Engineer: The target is a DUF86 domain-containing protein from Bacteroidales.

Target sequence: MRSMSEMSILQRLEFLTMKARQAVDRTSHITSHHDFLCSPDNMDLFDATVLRVQVTGEMLKQIEDITQGQLLTPYYPQIPWRAIFGLRNVISHEYAMVDPEEFFRILKTDLPELLIVLDNIITDFRAGRFNNKFIQ

Starting binder: NPEDEALKRLGVDLGVKYLKAVDLTNEDAFEEAIEAKVKLGRAVREHNPDGVREMIEFFREFIARKAAE

Computed backbone of the complex, before any changes:
Amino acid sequence: MRSMSEMSILQRLEFLTMKARQAVDRTSHITSHHDFLCSPDNMDLFDATVLRVQVTGEMLKQIEDITQGQLLTPYYPQIPWRAIFGLRNVISHEYAMVDPEEFFRILKTDLPELLIVLDNIITDFRAGRFNNKFIQ
Amino acid sequence: NPEDEALKRLGVDLGVKYLKAVDLTNEDAFEEAIEAKVKLGRAVREHNPDGVREMIEFFREFIARKAAE
């Protein structure tokens, strides 16, 4: 088992991207925010998906802090990173999210767009684009 | 039943504190957190006070352990 404090920037990117992709892939049968309420299995899925989105935002905020803002915004300015970091905070009032309709939009629109960029960041790291500048 | 509603509220409040204490970026801890959130959600939806109490005890023990670190 590896703790977060021992993960490199690339390992963090790989982990958070896996969780974001799981959130998108495992909800492919969810076609409206009402579908989360249609069965006990979908309600369980909602709870799991909320945590996956939360960890995505939290780990991206950690990467932002570790890189002192020198990676995400300067090299990938097309993503509204401040809004993405906010994903870590939006979700956890009581056992229900703030707005199921808002969460559905995040899940079906915002997260797939983010995933495209995350794959590019991982590819850029593996290709040596940053010349070991962000090794941790 | 106000006693049951108070119990559900306590469970939810401790669940929030638990999630703030968990390292959600550790794979094993993340899977445990999913299971805990799902179990509490089920107990609340099913009006199962014993299930809620079980989760309250789990959250308290975890939070106490982290505070001692």
């Amino acid at each position: 088992m590896r703790s977060m404090s021992e993960m490199s920037i690339l390992q963090r990117l790989e982990f958070l991207t896996m969780k974001a992709r799981q959130a998108v892939d495992r909800t492919s049968h969810i076609t409206s925010h009402h579908d989360f309420l249609c069965s006990p299995d979908n309600m369980d899925l909602f709870d799991a998906t909320v945590l996956r989105v939360q960890v995505t935002g939290e780990m991206l905020k950690q990467i932002e802090d570790i890189t002192q803002g020198q990676l995400l915004t300067p090299y990938y300015p097309q993503i509204p990173w401040r809004a993405i970091f906010g994903l870590r905070n939006v979700i956890s009032h009581e056992y229900a999210m703030v707005d199921p309709e808002e969460f559905f939009r995040i899940l079906k629109t915002d997260l797939p767009e983010l995933l495209i960029v995350l794959d590019n960041i991982i590819t850029d790291f593996r290709a040596g684009r940053f010349n070991n500048k962000f090794i941790q | 039943n106000p006693e049951d509603e108070a119990l559900k509220r306590l469970g939810v409040d401790l669940g929030v504190k638990y999630l703030k204490a968990v390292d959600l970026t550790n794979e094993d801890a993340f899977e445990e957190a999913i299971e805990a959130k799902v179990k509490l959600g089920r107990a609340v939806r099913e009006h199962n006070p014993d299930g809620v109490r079980e989760m309250i005890e789990f959250f308290r023990e975890f939070i106490a352990r982290k505070a001692a670190e």

Analyst: Every structure and every effect on binding described here is computed, not measured.

Engineer: The first mutant is D23H/F30D. The binder's loop residue D23 grazes target M4, while F30, in helix 2, rests against target K19, L51, R52 and V55. What happens?

Analyst: It gives a predicted loss. H23 meets target F15, and D30 keeps only K19, forming a salt bridge. The binder shifts, and its L24 and T25 lose their packing. Removing the ring from a largely nonpolar patch may be responsible.

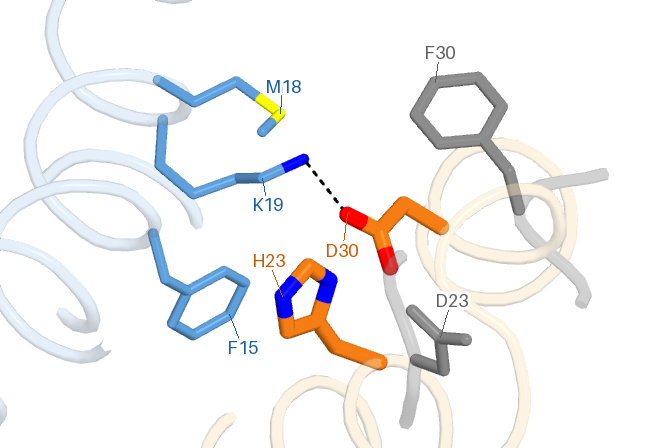
F30D and D23H near target F15, M18 and K19, with the old binder overlaid on the new pose, old side chains gray, new ones orange and target residues blue. The close-ups each come from a single predicted structure, whose polar contacts are dashed; the discussion ignores those that don't recur across predictions.

Engineer: What about T25I/R42E? T25, in the loop, touches target M4 and M59, and R42, in helix 2, pairs with target D44.

Analyst: The predicted loss is large, and the binder cannot be placed reliably. Repulsion between E42 and target D44 is plausible, but there are no dependable contacts to check.

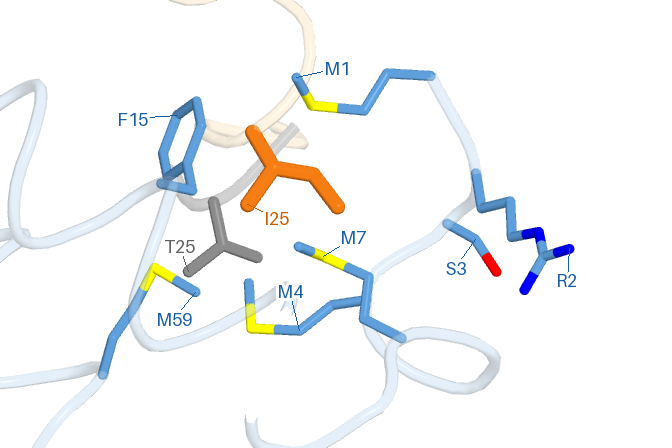
T25I with target M4, M7, F15 and M59.

Engineer: And V12M, where the helix 1 valine just brushes target Y95?

Analyst: Predicted binding hardly moves, so the baseline stays. M12 packs against Y95, and binder K37 gains a salt bridge to target D47, apparently to little benefit.

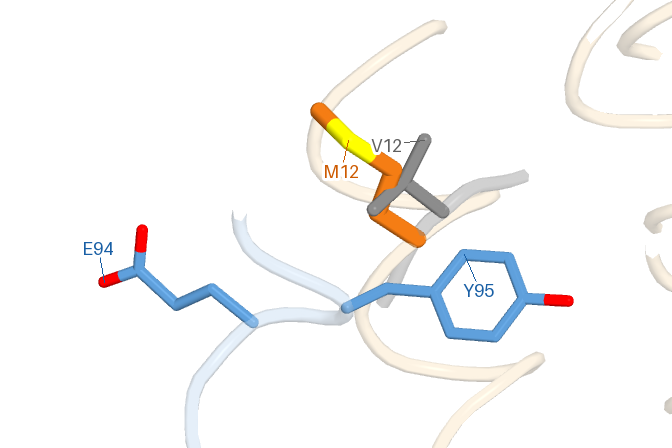
V12M beside target E94 and Y95.

Engineer: I34R/K37E changes helix 2, where I34 contacts target A48 and L51, and K37 contacts target D47 and L51.

Analyst: That brings a predicted loss. R34 keeps its packing but sits near target R52, while E37 makes only glancing contacts. Like-charge repulsion and thinner packing could both contribute.

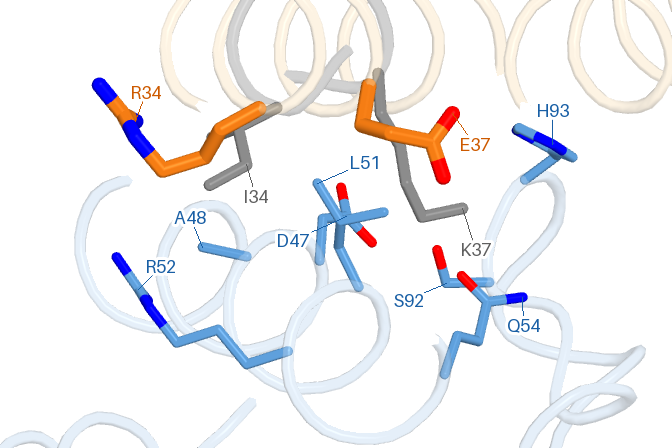
K37E and I34R among target D47, A48, L51 and R52.

Engineer: How does D23H/F30W fare? Again, D23 skims target M4, and F30 covers target K19, L51, R52 and V55.

Analyst: A loss is predicted. W30 retains those partners and H23 remains peripheral, so the contacts leave it unexplained.

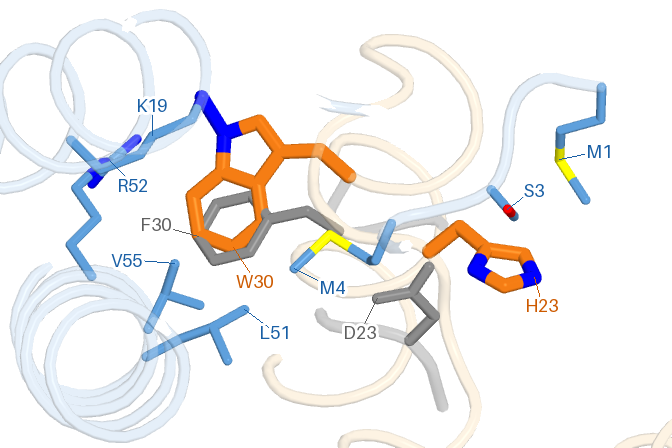
F30W and D23H with target M4, K19, L51, R52 and V55.

Engineer: E31W replaces a helix 2 glutamate that forms a salt bridge with target K19.

Analyst: The result is a predicted loss. W31 only grazes target R52, which probably cannot repay the missing charge pair.

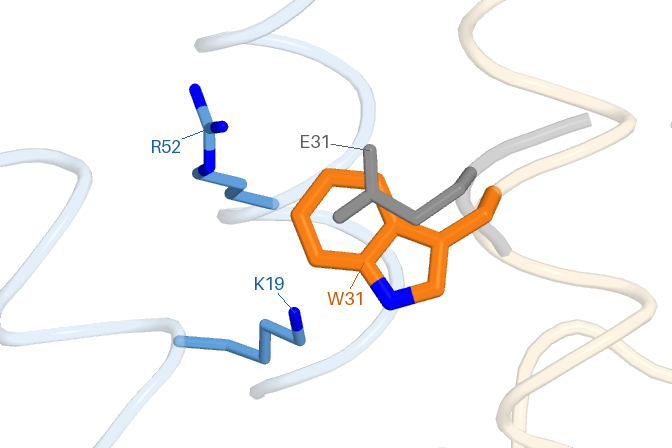
E31W near target K19 and R52.

Engineer: What of V38H/V44I in helix 2? V38 leans on target D44, and V44 on target Y95.

Analyst: This mutant shows a predicted loss. H38 reaches target D44 and D47, but I44 has no lasting partner. Either extra bulk at 38 or losing the Y95 contact might be the cost.

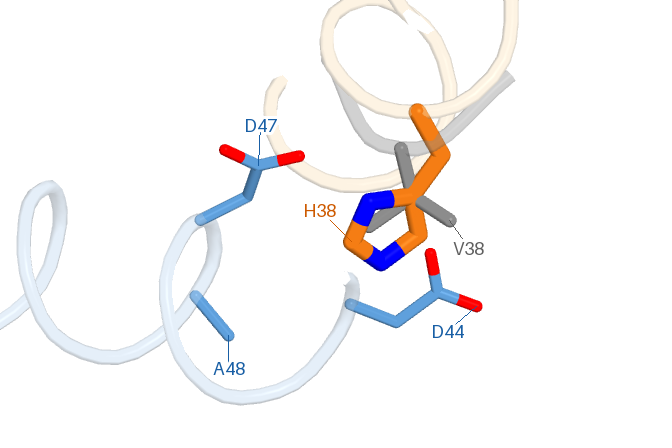
V38H beside target D44, D47 and A48.

Engineer: K37I/R42K alters the lysine lying against target D47 and L51, and the arginine paired with target D44.

Analyst: Together they produce a predicted loss. I37 scarcely reaches D47 and K42 loses the salt bridge, although binder V16 picks up target S92. Keeping a positive charge at 42 seems insufficient to keep the pairing.

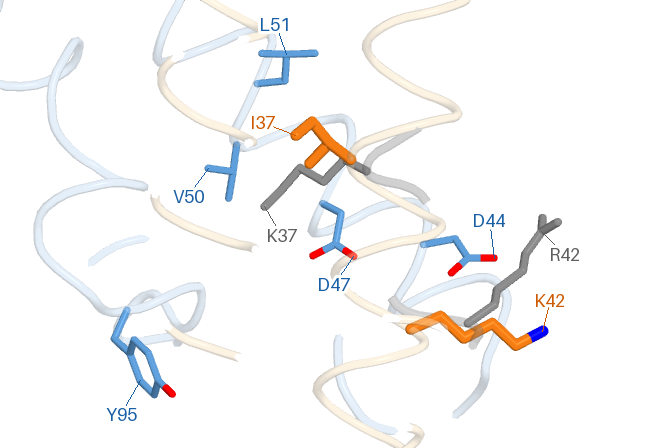
K37I and R42K with target D44, D47 and L51.

Engineer: And F30I/K37E? F30 sits on target K19, L51, R52 and V55, and K37 on target D47 and L51.

Analyst: The prediction is about level, and neither mutation is kept. I30 touches target F15, K19 and V55, while E37 packs against and hydrogen-bonds to target Y95. The new contacts may offset those given up.

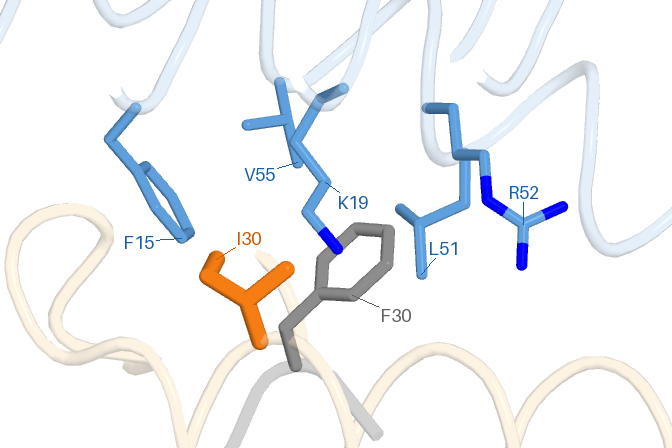
F30I among target F15, K19, L51, R52 and V55.

Engineer: Does V38L alone, enlarging the side chain against target D44, change anything?

Analyst: It leads to a predicted loss. L38 adds target D47, but the binder moves, and its T25, F30 and K37 each give up packing. A larger residue here may disturb the overall fit.

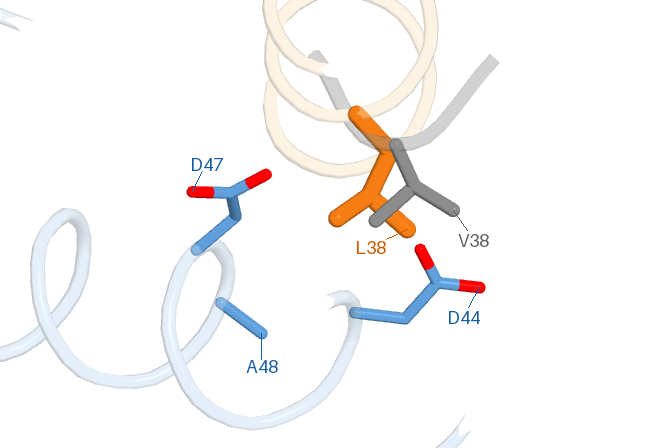
V38L beside target D44, D47 and A48.

Engineer: Consider E27W/K37V. E27, in helix 2, touches target F15 and pairs with target K19, while K37 meets target D47 and L51.

Analyst: The pair comes out as a predicted loss. W27 keeps only F15, and V37 only D47, so the missing salt bridge and L51 packing are both suspects.

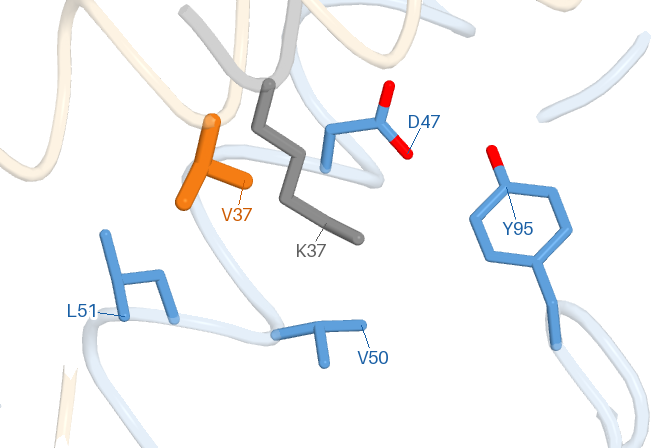
K37V with target D47, V50, L51 and Y95.

Engineer: F30Y adds a hydroxyl to the ring lying on target K19, L51, R52 and V55.

Analyst: That is a large predicted gain, and it becomes the baseline. The pose shifts, with Y30 trading target L51 for F15. Binder E27, I34 and V38 gain packing on target K19, R52 and A48, respectively. A ring with a polar tip may suit this mixed nonpolar and charged patch, seating helix 2 more closely.

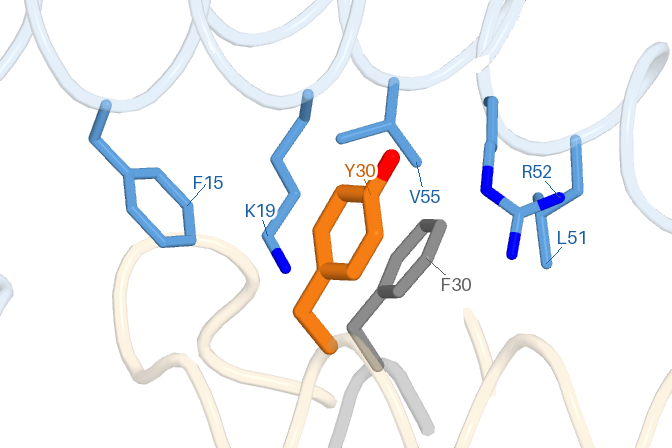
F30Y among target F15, K19, L51, R52 and V55.

Engineer: On that baseline, what does V16L/K37W do? V16, in helix 1, has no stable target contact, and K37 still touches target D47 and L51.

Analyst: A gain is predicted, and both mutations carry forward. L16 reaches target I91 and H93, while W37 keeps the lysine's partners and adds I91. Broader hydrophobic coverage probably helps, though neither mutation can be credited separately.

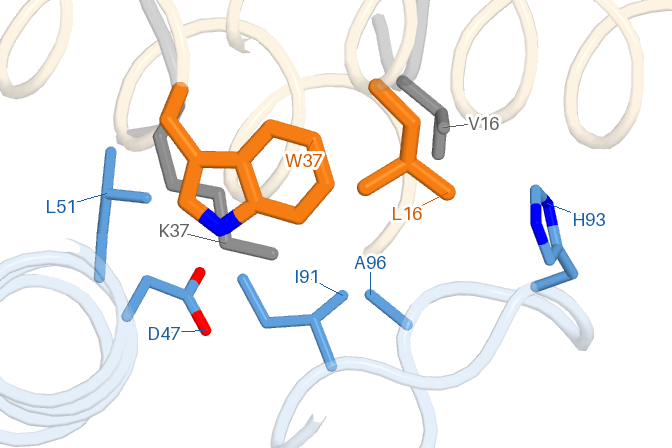
K37W and V16L with target D47, L51, I91 and H93.

Engineer: Next is L24F/G41R. Loop residue L24 contacts target V55, E58 and M59, and G41, in helix 2, hardly reaches target D47.

Analyst: Both join the baseline with a predicted gain. F24 keeps only V55, while R41 packs against D47 and forms a salt bridge, as binder W37 lets go of that aspartate. The charge pair is a plausible cause, but its effect is not isolated.

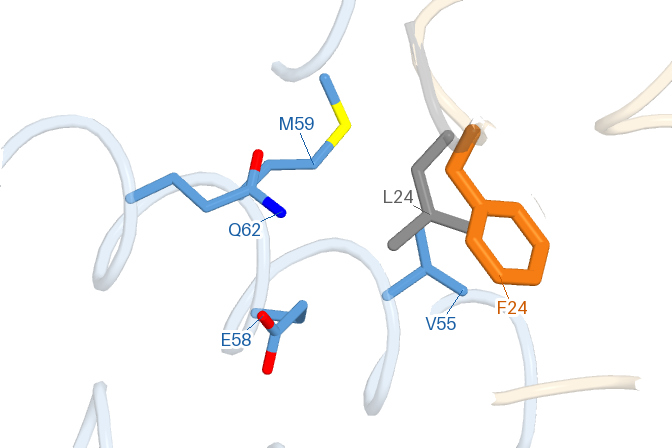
L24F near target V55, E58, M59 and Q62.

Engineer: What about F24V/Y30P? F24 rests on target V55, and Y30 on target F15, K19, R52 and V55.

Analyst: A large predicted loss follows. V24 touches target E58 instead, P30 retains only F15 and V55, and binder E27 loses its packing. Proline removes the aromatic ring and may also distort helix 2.

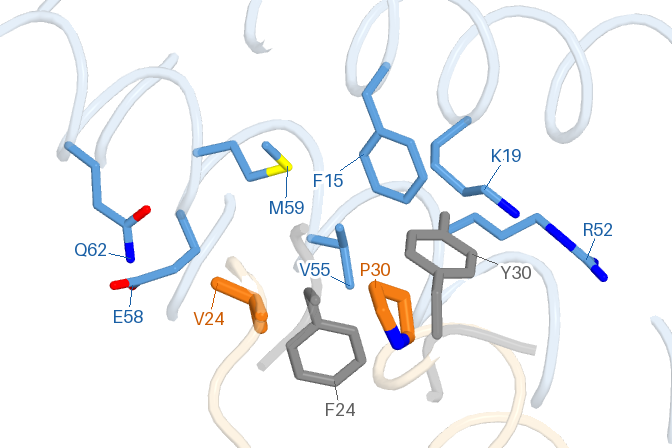
Y30P and F24V with target F15, K19, R52, V55 and E58.

Engineer: F24S/A33V changes that same loop contact with target V55, plus a helix 2 alanine that grazes target L51.

Analyst: Here the prediction is a loss. S24 meets target M1, and V33 stays marginal. Despite new contacts elsewhere, binder E27 loses its packing and Y30 leaves target R52. A bulky nonpolar residue at 24 may help position helix 2.

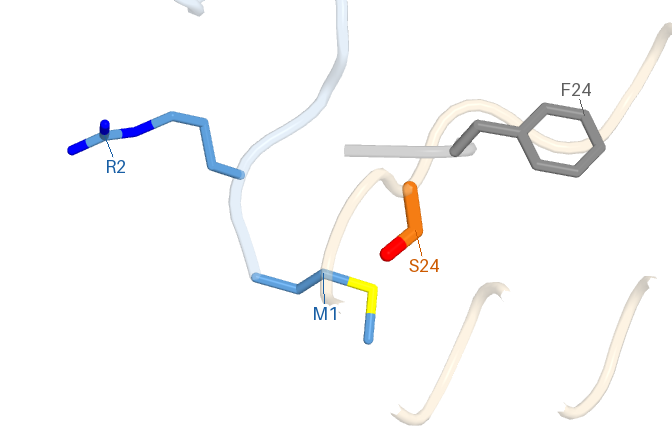
F24S near target M1 and R2, with the old binder overlaid on the new pose.

Engineer: And T25I by itself? T25 now touches target M4 and M7.

Analyst: Predicted binding is essentially unchanged, so threonine stays. I25 adds target R12 and M59 without evident benefit. This hints that R42E drove the earlier T25I/R42E loss, though the baseline differs.

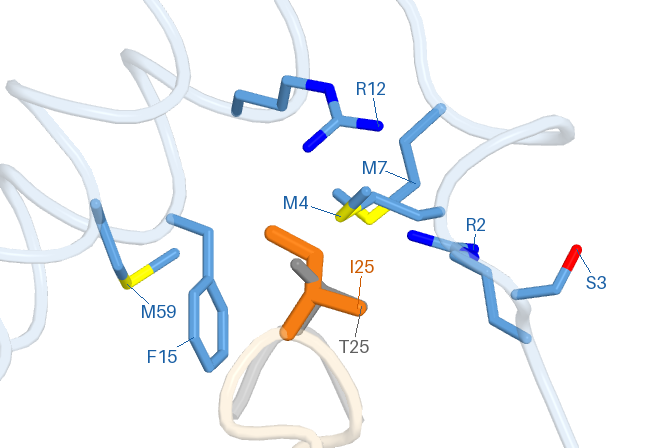
T25I with target M4, M7, R12 and M59.

Engineer: How about Y30E/R45V? Y30 covers target F15, K19, R52 and V55. R45, in helix 2, touches target M43 and pairs with target D44 and D47.

Analyst: It suffers a large predicted loss. E30 has only a salt bridge to K19, binder E27 loses its own, and V45 makes no consistent contact. Stripping both aromatic packing and charge pairs likely loosens both ends of the helix.

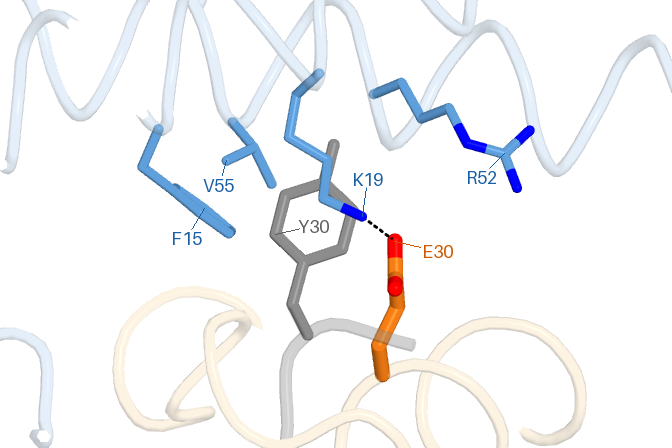
Y30E among target F15, K19, R52 and V55.

Engineer: Which design is best overall?

Analyst: The one carrying V16L/L24F/F30Y/K37W/G41R, with a large predicted gain over the start and a confidently modelled interface.

Final binder: NPEDEALKRLGVDLGLKYLKAVDFTNEDAYEEAIEAWVKLRRAVREHNPDGVREMIEFFREFIARKAAE

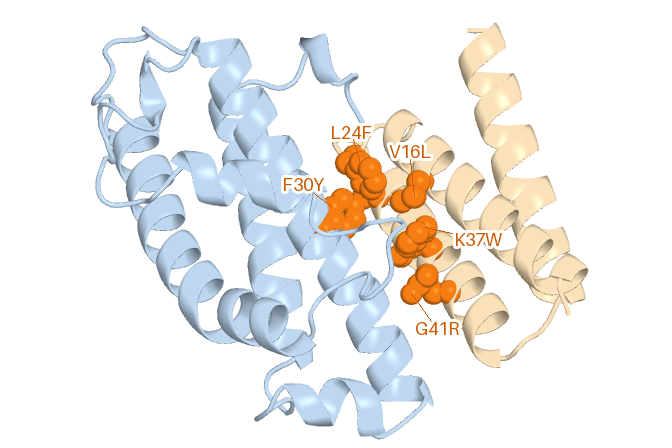
The final complex, with the target pale blue, the binder pale orange and side chains that differ from the start as orange spheres.

Engineer: So what does this target want from a binder?

Analyst: The predictions favor an interface carried by helix 2. Tyrosine at 30, against target F15, K19, R52 and V55, has the clearest support. Around it, glutamates at 27 and 31 pair with target K19, and E31 also with target R52. Farther along, arginines at 41, 42 and 45 meet target D44 and D47.

Between those charged patches, the predictions favor isoleucine at 34 and a compact valine at 38. Binder L16, L19 and W37 extend the packing across target L51, I91 and H93, while F24 covers target V55. The support for L16, F24, W37 and R41 comes only from paired mutations.

They argue against acids or proline at 30, a positive charge at 34, more bulk at 38, and giving up the salt bridges, although much of that also rests on pairs. Extra contacts alone, as at binder positions 12 and 25, need not bring a predicted gain.